Q: What surface does this antibody Fv cover on its target, a bacterial thioesterase domain-containing protein?

Target: MDYLENARRIFKEDYFATEAAGIVIDEVEPGYAKCTMPLGKIHKNAAGNVMGGAVFTLADFAFGVAANTEERVSTVSLTSEIRFIGFSKGSVLTAEARRIREGKSVAFYDVEVCDDLGTVVAKVAMTGARKVFQA

Starting binder: VH: EVKLLESGGGLVQPGGSLKLSCAASGFTFKDYNMNWVRQAPGKGLEWIGEIDLFFLQENYTPSLKDKFIISRDNAKNTLYLQMIKVRSEDTALYYCVREDVLKLQLDSWGQGTLVTVSA VL: QAVVTQESALTTSPGETVTLTCRSSTGPITSTGNVNWVQEKPDHLFTGLIGGIDNRIPGVPARFSGSLIGDKAALTITGAQTEDEAIYFCALDYGSYSVFGGGTKLTVL

This is the structural model for those sequences.
């Protein structure tokens, strides 16, 4: 299965992430996703710093891609905790979402956001609620 | 104190149906997944299915699909198991099991109710 | 069709450490999965011990611990006691459903 092409097709209509924020899906495997967000003026506040909400949008989108690689499983956010660790002076943010543990109804993911200069921008702990559709 | 009390077991003929209940107390019932598990005489445990807290969706062991219907009434703190067209191999103790979805634990078990399928 | 395999029987003595194992027919049990351990005592008294691989359920004695050993899940009883004589089942999660192992009869002599 080509998880990247499937994710790009499925998440194409997440317009806030893909069109407004400009997030690109780079790598997908079950329980893993890597997404990038080139930074422009729409991602920055009046002081010229990257908006925390833009960082979270990237992390949340990467989580959604990593957690929804199976056609019969839908995973939605239940809780999210973001810790903003560093200020980016780079031009691109990268989020990597990784599954930590999964039960029948809940999955736990970590997302790390870094920039192209090696800055750790944020770490996010995500809990998702899982729904499995029957055939 | 968490309590789970199954009831509704008894003698049933092959091809019949039976509805089991599990009365729950001592916790906020709606905040937990609820499971049914059975043990045939001299056998191990078999997970039958669950009904989840988030979507109220029923999930079953694939080979047992269409034999059982699980439901819950959160207002009455009660879990149900409807048995359909029972067969002799459905003779077992039937257990109600609480699941903490965040801790991933099957943490409380009832004492079971006996279903005997006999002609 | 997943099959979950446990030792049929094990014998230990009071004070000894004993480890019970749980294997999945579908492949290695990894840290991203879920494992529960349940104790059965006479007459058909079931007590949850561990879920989330290693997270002890409140009220369970500290001598019970869960872990992963190689490709398998493990329940370790450190300093077994005579009241630990029981049947122990593991349960593994497979997507939306769970499968119990066949159970291990632990004898404490």
């Amino acid at each position: 299965m080509d998880y990247l092409e499937n994710a790009r097709r499925i998440f194409k209509e997440d317009y806030f992430a893909t069109e407004a924020a400009g997030i690109v899906i780079d790598e997908v495997e079950p329980g893993y996703a890597k997404c990038t967000m080139p930074l422009g003026k729409i991602h920055k506040n009046a002081a010229g710093n990257v908006m925390g909400g833009a960082v979270f949008t990237l992390a949340d989108f990467a989580f959604g891609v990593a957690a929804n690689t199976e056609e019969r499983v839908s995973t939605v956010s239940l809780t999210s905790e973001i810790r903003f660790i560093g200020f980016s002076k780079g031009s691109v943010l990268t989020a990597e979402a990784r599954r930590i543990r999964e039960g029948k109804s809940v999955a736990f993911y970590d997302v790390e956001v870094c920039d192209d200069l090696g800055t750790v921008v944020a770490k996010v702990a995500m809990t998702g609620a899982r729904k499995v559709f029957q055939a | 104190e968490v309590k789970l009390l199954e009831s509704g077991g008894g003698l049933v003929q092959p091809g019949g149906s039976l509805k089991l209940s599990c009365a729950a107390s001592g916790f906020t019932f709606k905040d937990y997944n609820m499971n049914w598990v059975r043990q045939a005489p001299g056998k191990g445990l078999e997970w039958i299915g669950e009904i989840d807290l988030f979507f109220l969706q029923e999930n079953y062991t694939p080979s047992l699909k269409d034999k059982f219907i699980i439901s819950r009434d959160n207002a009455k703190n009660t879990l149900y198991l409807q048995m359909i067209k029972v067969r002799s191999e459905d003779t077992a103790l039937y257990y109600c099991v609480r699941e903490d979805v965040l801790k991933l634990q099957l943490d409380s078990w009832g004492q079971g109710t006996l279903v005997t399928v006999s002609a | 069709q997943a099959v979950v395999t446990q030792e049929s029987a094990l014998t230990t003595s009071p004070g000894e450490t004993v480890t019970l194992t749980c294997r999945s027919s579908t492949g290695p049990i990894t840290s991203t999965g879920n494992v529960n351990w349940v104790q059965e005592k006479p007459d058909h008294l079931f007590t949850g011990l561990i879920g989330g691989i290693d997270n002890r359920i409140p009220g369970v004695p500290a001598r019970f611990s869960g872990s992963l050993i190689g490709d398998k899940a493990a329940l370790t009883i450190t300093g077994a006691q005579t009241e630990d004589e029981a049947i122990y089942f593991c349960a593994l999660d497979y997507g939306s459903y769970s499968v119990f192992g066949g159970g291990t009869k632990l004898t404490v002599l």

A: It covers several strands and the loop around Lys104, where basic side chains lie beside hydrophobic ones such as Val106 and Phe108. H: and L: mark the binder's heavy and light chains, each numbered sequentially; target residues have no prefix. The structures are computed rather than measured, as is every verdict on whether a swap helps, hurts or preserves binding.

Q: Is L:T32I, in CDR-L1, a stronger or weaker binder than the starting design?

A: Much weaker, by prediction. L:Thr32 rests against Ile100 and forms a backbone hydrogen bond with Glu102. Isoleucine holds neither contact, and L:Ser31 and H:Leu104 let go of Arg101. The larger, nonpolar side chain probably unseats the loop.

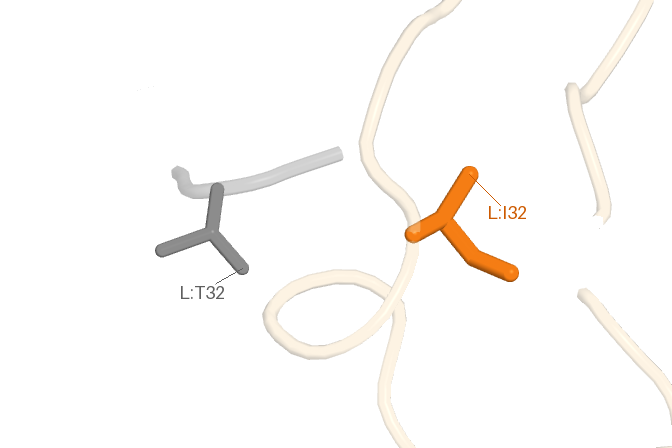
L:T32I, with the old binder overlaid on the new pose and no target residue near enough to draw; close-ups show old side chains gray, new ones orange and target residues blue. Only one of the repeated predictions is pictured each time, with dashes for its possible hydrogen bonds; the text follows the consensus of the predictions, so the two can differ.

Q: How do you rate L:G33K, in the same loop?

A: Beneficial, the prediction says, so it becomes the running best. Lysine, like glycine, only grazes Arg101 and Glu102. Elsewhere, H:Lys65 gains a hydrogen bond to the Ala135 backbone, but the local contacts do not explain the improvement.

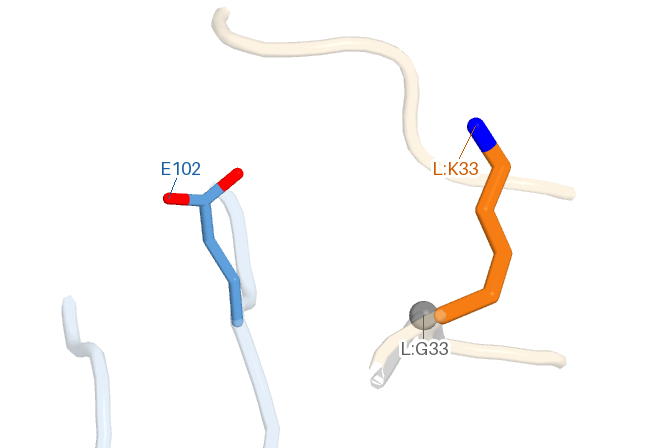
L:G33K beside Glu102.

Q: What impact does L:G95T, in CDR-L3, have on binding?

A: A negligible one is expected, and the swap is not kept. Threonine preserves glycine's backbone hydrogen bond to Arg130 and adds packing against Val132, while the H:Lys65 bond disappears.

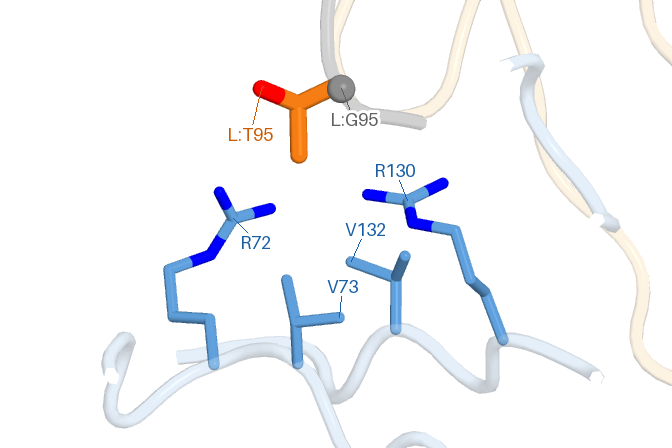
L:G95T with Arg72, Val73, Arg130 and Val132.

Q: Does H:E99D+H:L104W, in CDR-H3, improve on the running best?

A: No, predicted binding declines sharply. In the running best, H:Glu99 forms a salt bridge with Lys104, and H:Leu104 lies against Arg101 and Phe108. The variant cannot be placed reliably. Aspartate may be too short or tryptophan too bulky; the pair cannot tell us which.

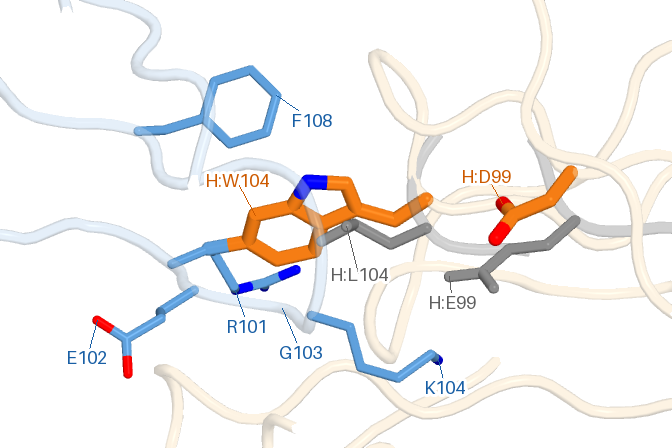
H:E99D+H:L104W with Arg101, Glu102, Gly103, Lys104 and Phe108.

Q: Does L:S31T, in CDR-L1, bind more tightly?

A: No, modelled binding is essentially unchanged, so serine stays. Both residues hydrogen-bond to Arg101 through their backbone, which presumably makes the extra methyl group unimportant.

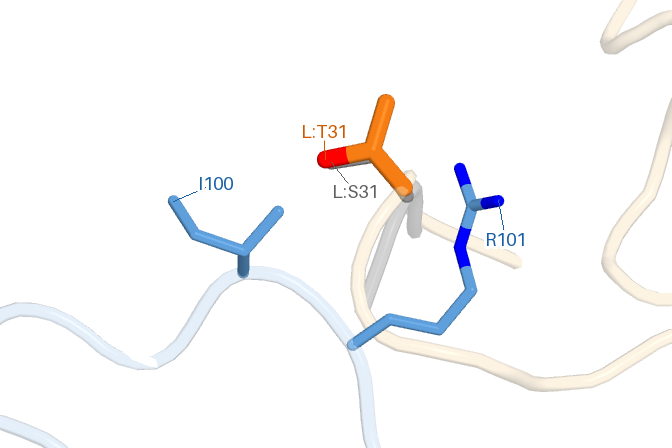
L:S31T near Ile100 and Arg101.

Q: Is H:N33S+L:G95S, in CDR-H1 and CDR-L3, stronger or weaker than the running best?

A: Stronger, as computed, and both swaps carry forward. H:Ser33 retains asparagine's hydrogen bond to Ser105, while L:Ser95 keeps the backbone bond to Arg130 and adds another, as a small hydroxyl side chain readily can. H:Val101 gains contact with Ser105, though H:Glu50 loses its salt bridge to Lys104. Neither swap can be credited alone.

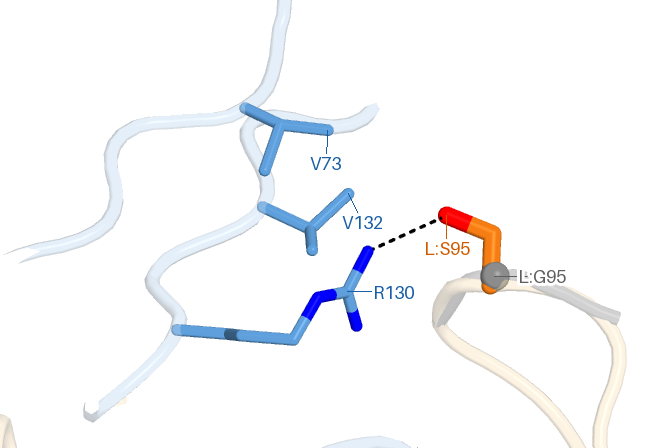
L:G95S with Val73, Arg130 and Val132.

Q: How do you rate H:L104V+L:Y97R, in the two CDR3 loops?

A: Most likely very harmful, with no trustworthy pose predicted. Valine shortens the side chain that reaches Arg101 and Phe108, and arginine puts positive charge where tyrosine brushes Lys104. Lost packing or charge repulsion could each be responsible.

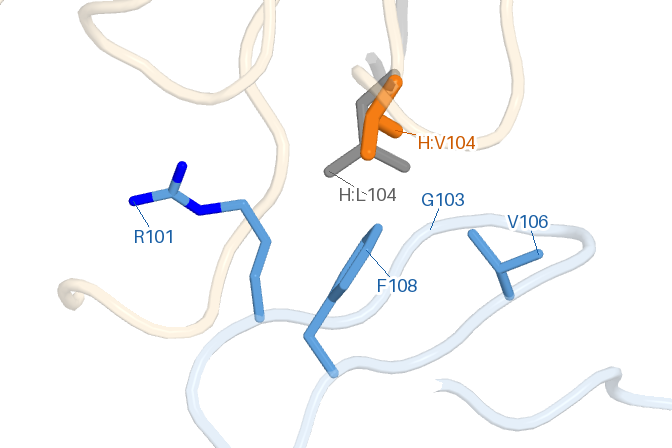
H:L104V with Arg101, Gly103, Val106 and Phe108.

Q: What is the impact of H:F55Y+H:L102I, in CDR-H2 and CDR-H3?

A: Negative, according to the prediction. H:Phe55 lies across Ala129, Arg130 and Lys131, whereas tyrosine loses Ala129. Isoleucine keeps leucine's faint contacts with Leu78, Phe108 and Thr127 but loses Val106. Both changes appear to loosen the hydrophobic fit, and their effects cannot be separated.

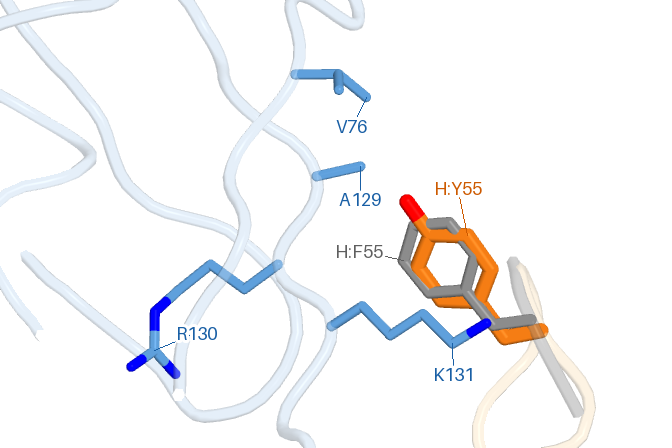
H:F55Y with Val76, Ala129, Arg130 and Lys131.

Q: Does L:S98K, in CDR-L3, improve binding?

A: No, a steep decline is predicted. Serine hydrogen-bonds to Lys104, while the new lysine finds no stable partner on the target. H:Glu99 and L:Asp93 both lose their salt bridges to Lys104, although H:Glu50 regains one and a few other contacts form. A second positive charge probably disrupts the acidic pocket that receives the target's lysine.

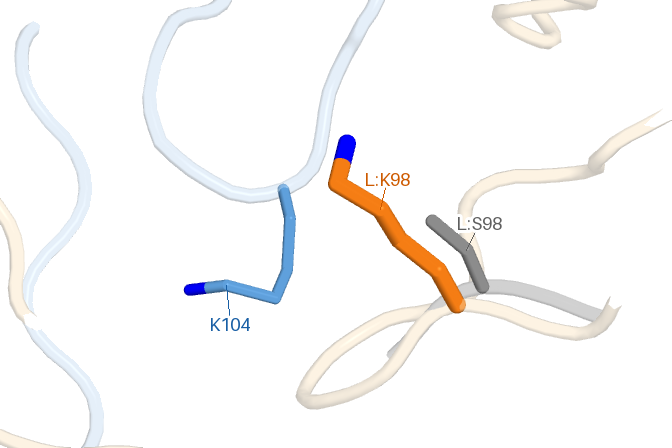
L:S98K and the target's Lys104.

Q: Does H:F55V+L:S95D, in CDR-H2 and CDR-L3, bind more tightly?

A: No, it is modelled as far weaker. Aspartate forms salt bridges with Arg72 and Arg130 and touches Val132, but valine holds none of phenylalanine's contacts. H:Phe54 and H:Val101 also leave Ser105, and L:Asp54 loses a salt bridge to Arg101. The missing ring is a plausible cause, though aspartate may contribute.

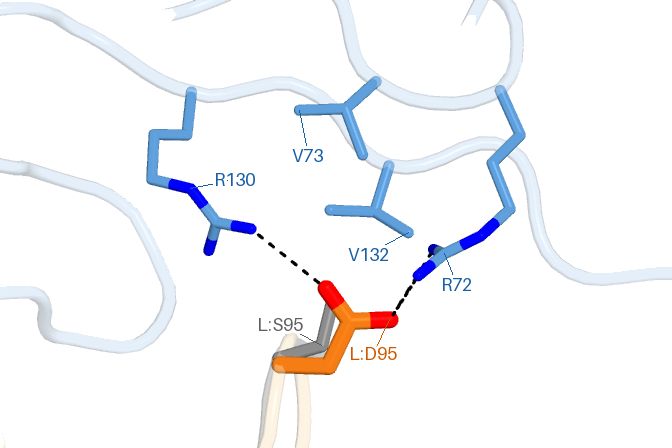
L:S95D with Arg72, Val73, Arg130 and Val132.

Q: Is L:I53Q, in CDR-L2, stronger or weaker?

A: Neither: it is predicted to be on par, and isoleucine stays. Glutamine also leans on Arg101 and adds a hydrogen bond to it, while H:Asn59 gains one to Gln134. Such bonds may merely replace bonds to water.

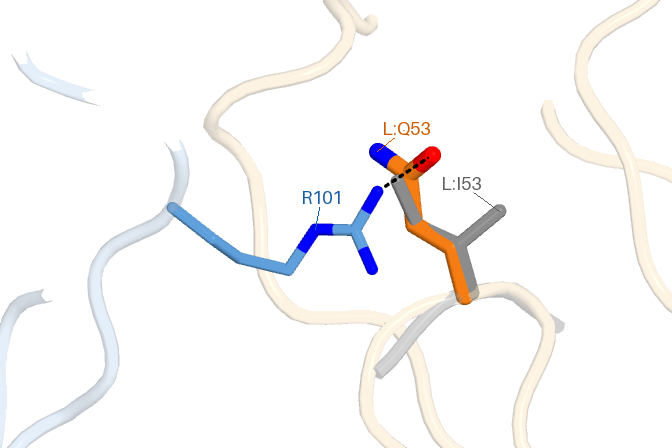
L:I53Q beside Arg101.

Q: How do you rate L:G52R+L:D93S, in CDR-L2 and CDR-L3?

A: Severely harmful, most likely, as the prediction settles on no dependable arrangement. L:Gly52 hydrogen-bonds to Arg101 through its backbone, so arginine there would bring bulk and like charge. Serine removes the charge with which L:Asp93 pairs with Lys104. Either could account for the loss.

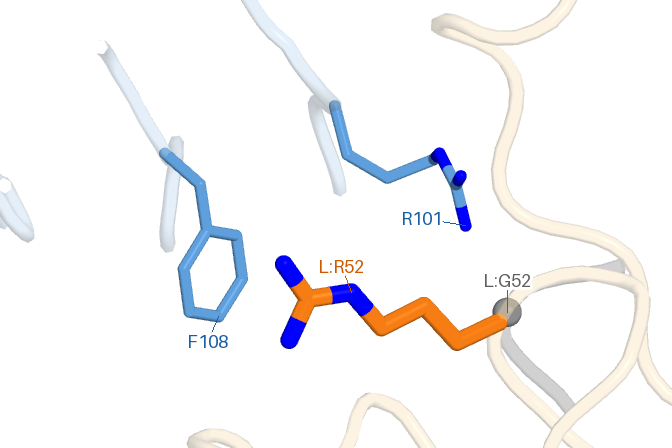
L:G52R with Arg101 and Phe108.

Q: What impact does L:I57V, in CDR-L2, have?

A: A negligible one, by prediction, so the running best stands. Neither residue makes lasting contact with the target, which fits the small effect of trimming one carbon.

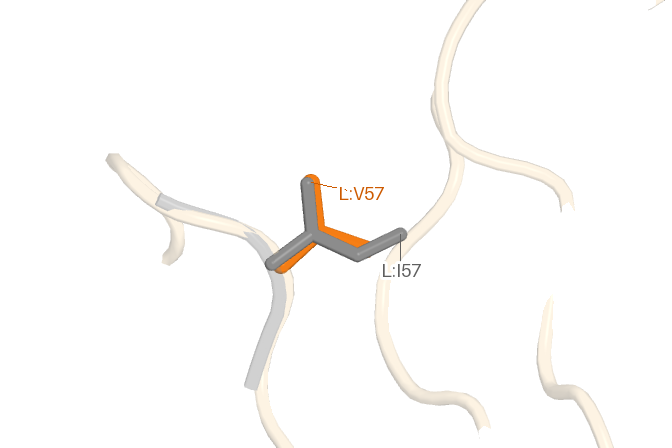
L:I57V, with no target residue near enough to draw.

Q: Does H:E58P+L:I57V, in the two CDR2 loops, improve on the running best?

A: Yes, predicted binding improves, and both swaps are kept. Glutamate only skims Gln134, and neither new residue holds a target contact. However, H:Asn59 gains a hydrogen bond to the Val132 backbone, and L:Ser96 settles against Gln134. Since L:I57V alone is neutral, proline is the likelier cause, perhaps by stiffening the backbone beside H:Asn59.

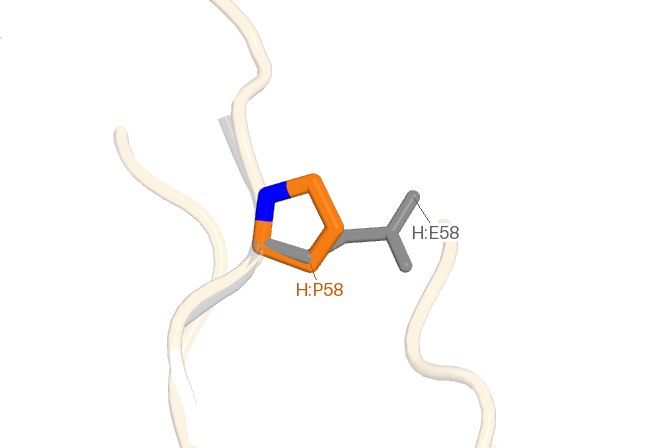
H:E58P, with no target residue close enough to show.

Q: Does H:F55D+L:S95E, in CDR-H2 and CDR-L3, bind more tightly?

A: No, computed binding is far weaker. Aspartate trades the ring's broad packing for a salt bridge with Lys131. Glutamate pairs with Arg72 but sits near the like-charged Glu70 and keeps only the backbone bond to Arg130. H:Gln57 and H:Asn59 both lose their bonds to Val132. Again, new salt bridges do not seem to repay what is lost.

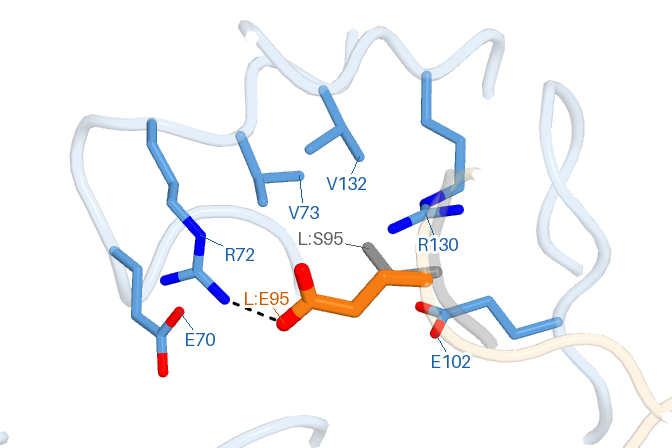
L:S95E with Glu70, Arg72, Val73, Glu102, Arg130 and Val132.

Q: Which design is best overall?

A: The one combining H:N33S+H:E58P+L:G33K+L:I57V+L:G95S. It is predicted to bind far better than the start, with a confidently modelled interface.

Its sequence: VH: EVKLLESGGGLVQPGGSLKLSCAASGFTFKDYSMNWVRQAPGKGLEWIGEIDLFFLQPNYTPSLKDKFIISRDNAKNTLYLQMIKVRSEDTALYYCVREDVLKLQLDSWGQGTLVTVSA VL: QAVVTQESALTTSPGETVTLTCRSSTGPITSTKNVNWVQEKPDHLFTGLIGGIDNRVPGVPARFSGSLIGDKAALTITGAQTEDEAIYFCALDYSSYSVFGGGTKLTVL

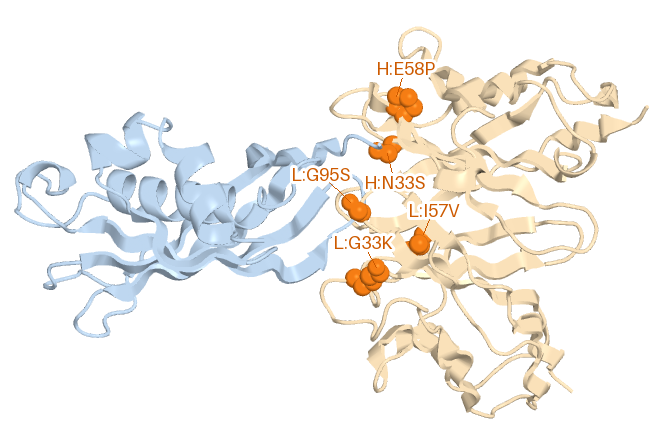
The final complex, with the target pale blue, the binder pale orange and side chains that differ from the start as orange spheres.

Q: What does this target want from a binder?

A: The predictions favor an acidic, polar pocket for Lys104, built from H:Glu99, L:Asp93 and L:Ser98 and lined by H:Trp47 and H:Glu50. They favor hydrophobic cover beside it: H:Phe54 over Leu78 and Val106, H:Phe55 along Ala129 to Lys131, H:Val101 against Val106, and H:Leu104 against Arg101 and Phe108.

Around Arg101 and Glu102, they favor backbone hydrogen bonds from L:Ser31, L:Thr32 and L:Gly52, plus the negative charge of L:Asp54. Small, neutral L:Ser95 suits Arg130, while H:Gln57 and H:Asn59, flanking H:Pro58, hold the Val132 backbone. L:Lys33 helps for unclear reasons, and L:Ser31 and L:Ile53 tolerate the modest changes tried.

The predictions argue against positive charge in the Lys104 pocket and against isoleucine in place of L:Thr32. Every variant replacing H:Phe55 or H:Leu104 also fares worse, although each carries a second swap. Even on this basic surface, they give no support to trading close packing for extra salt bridges.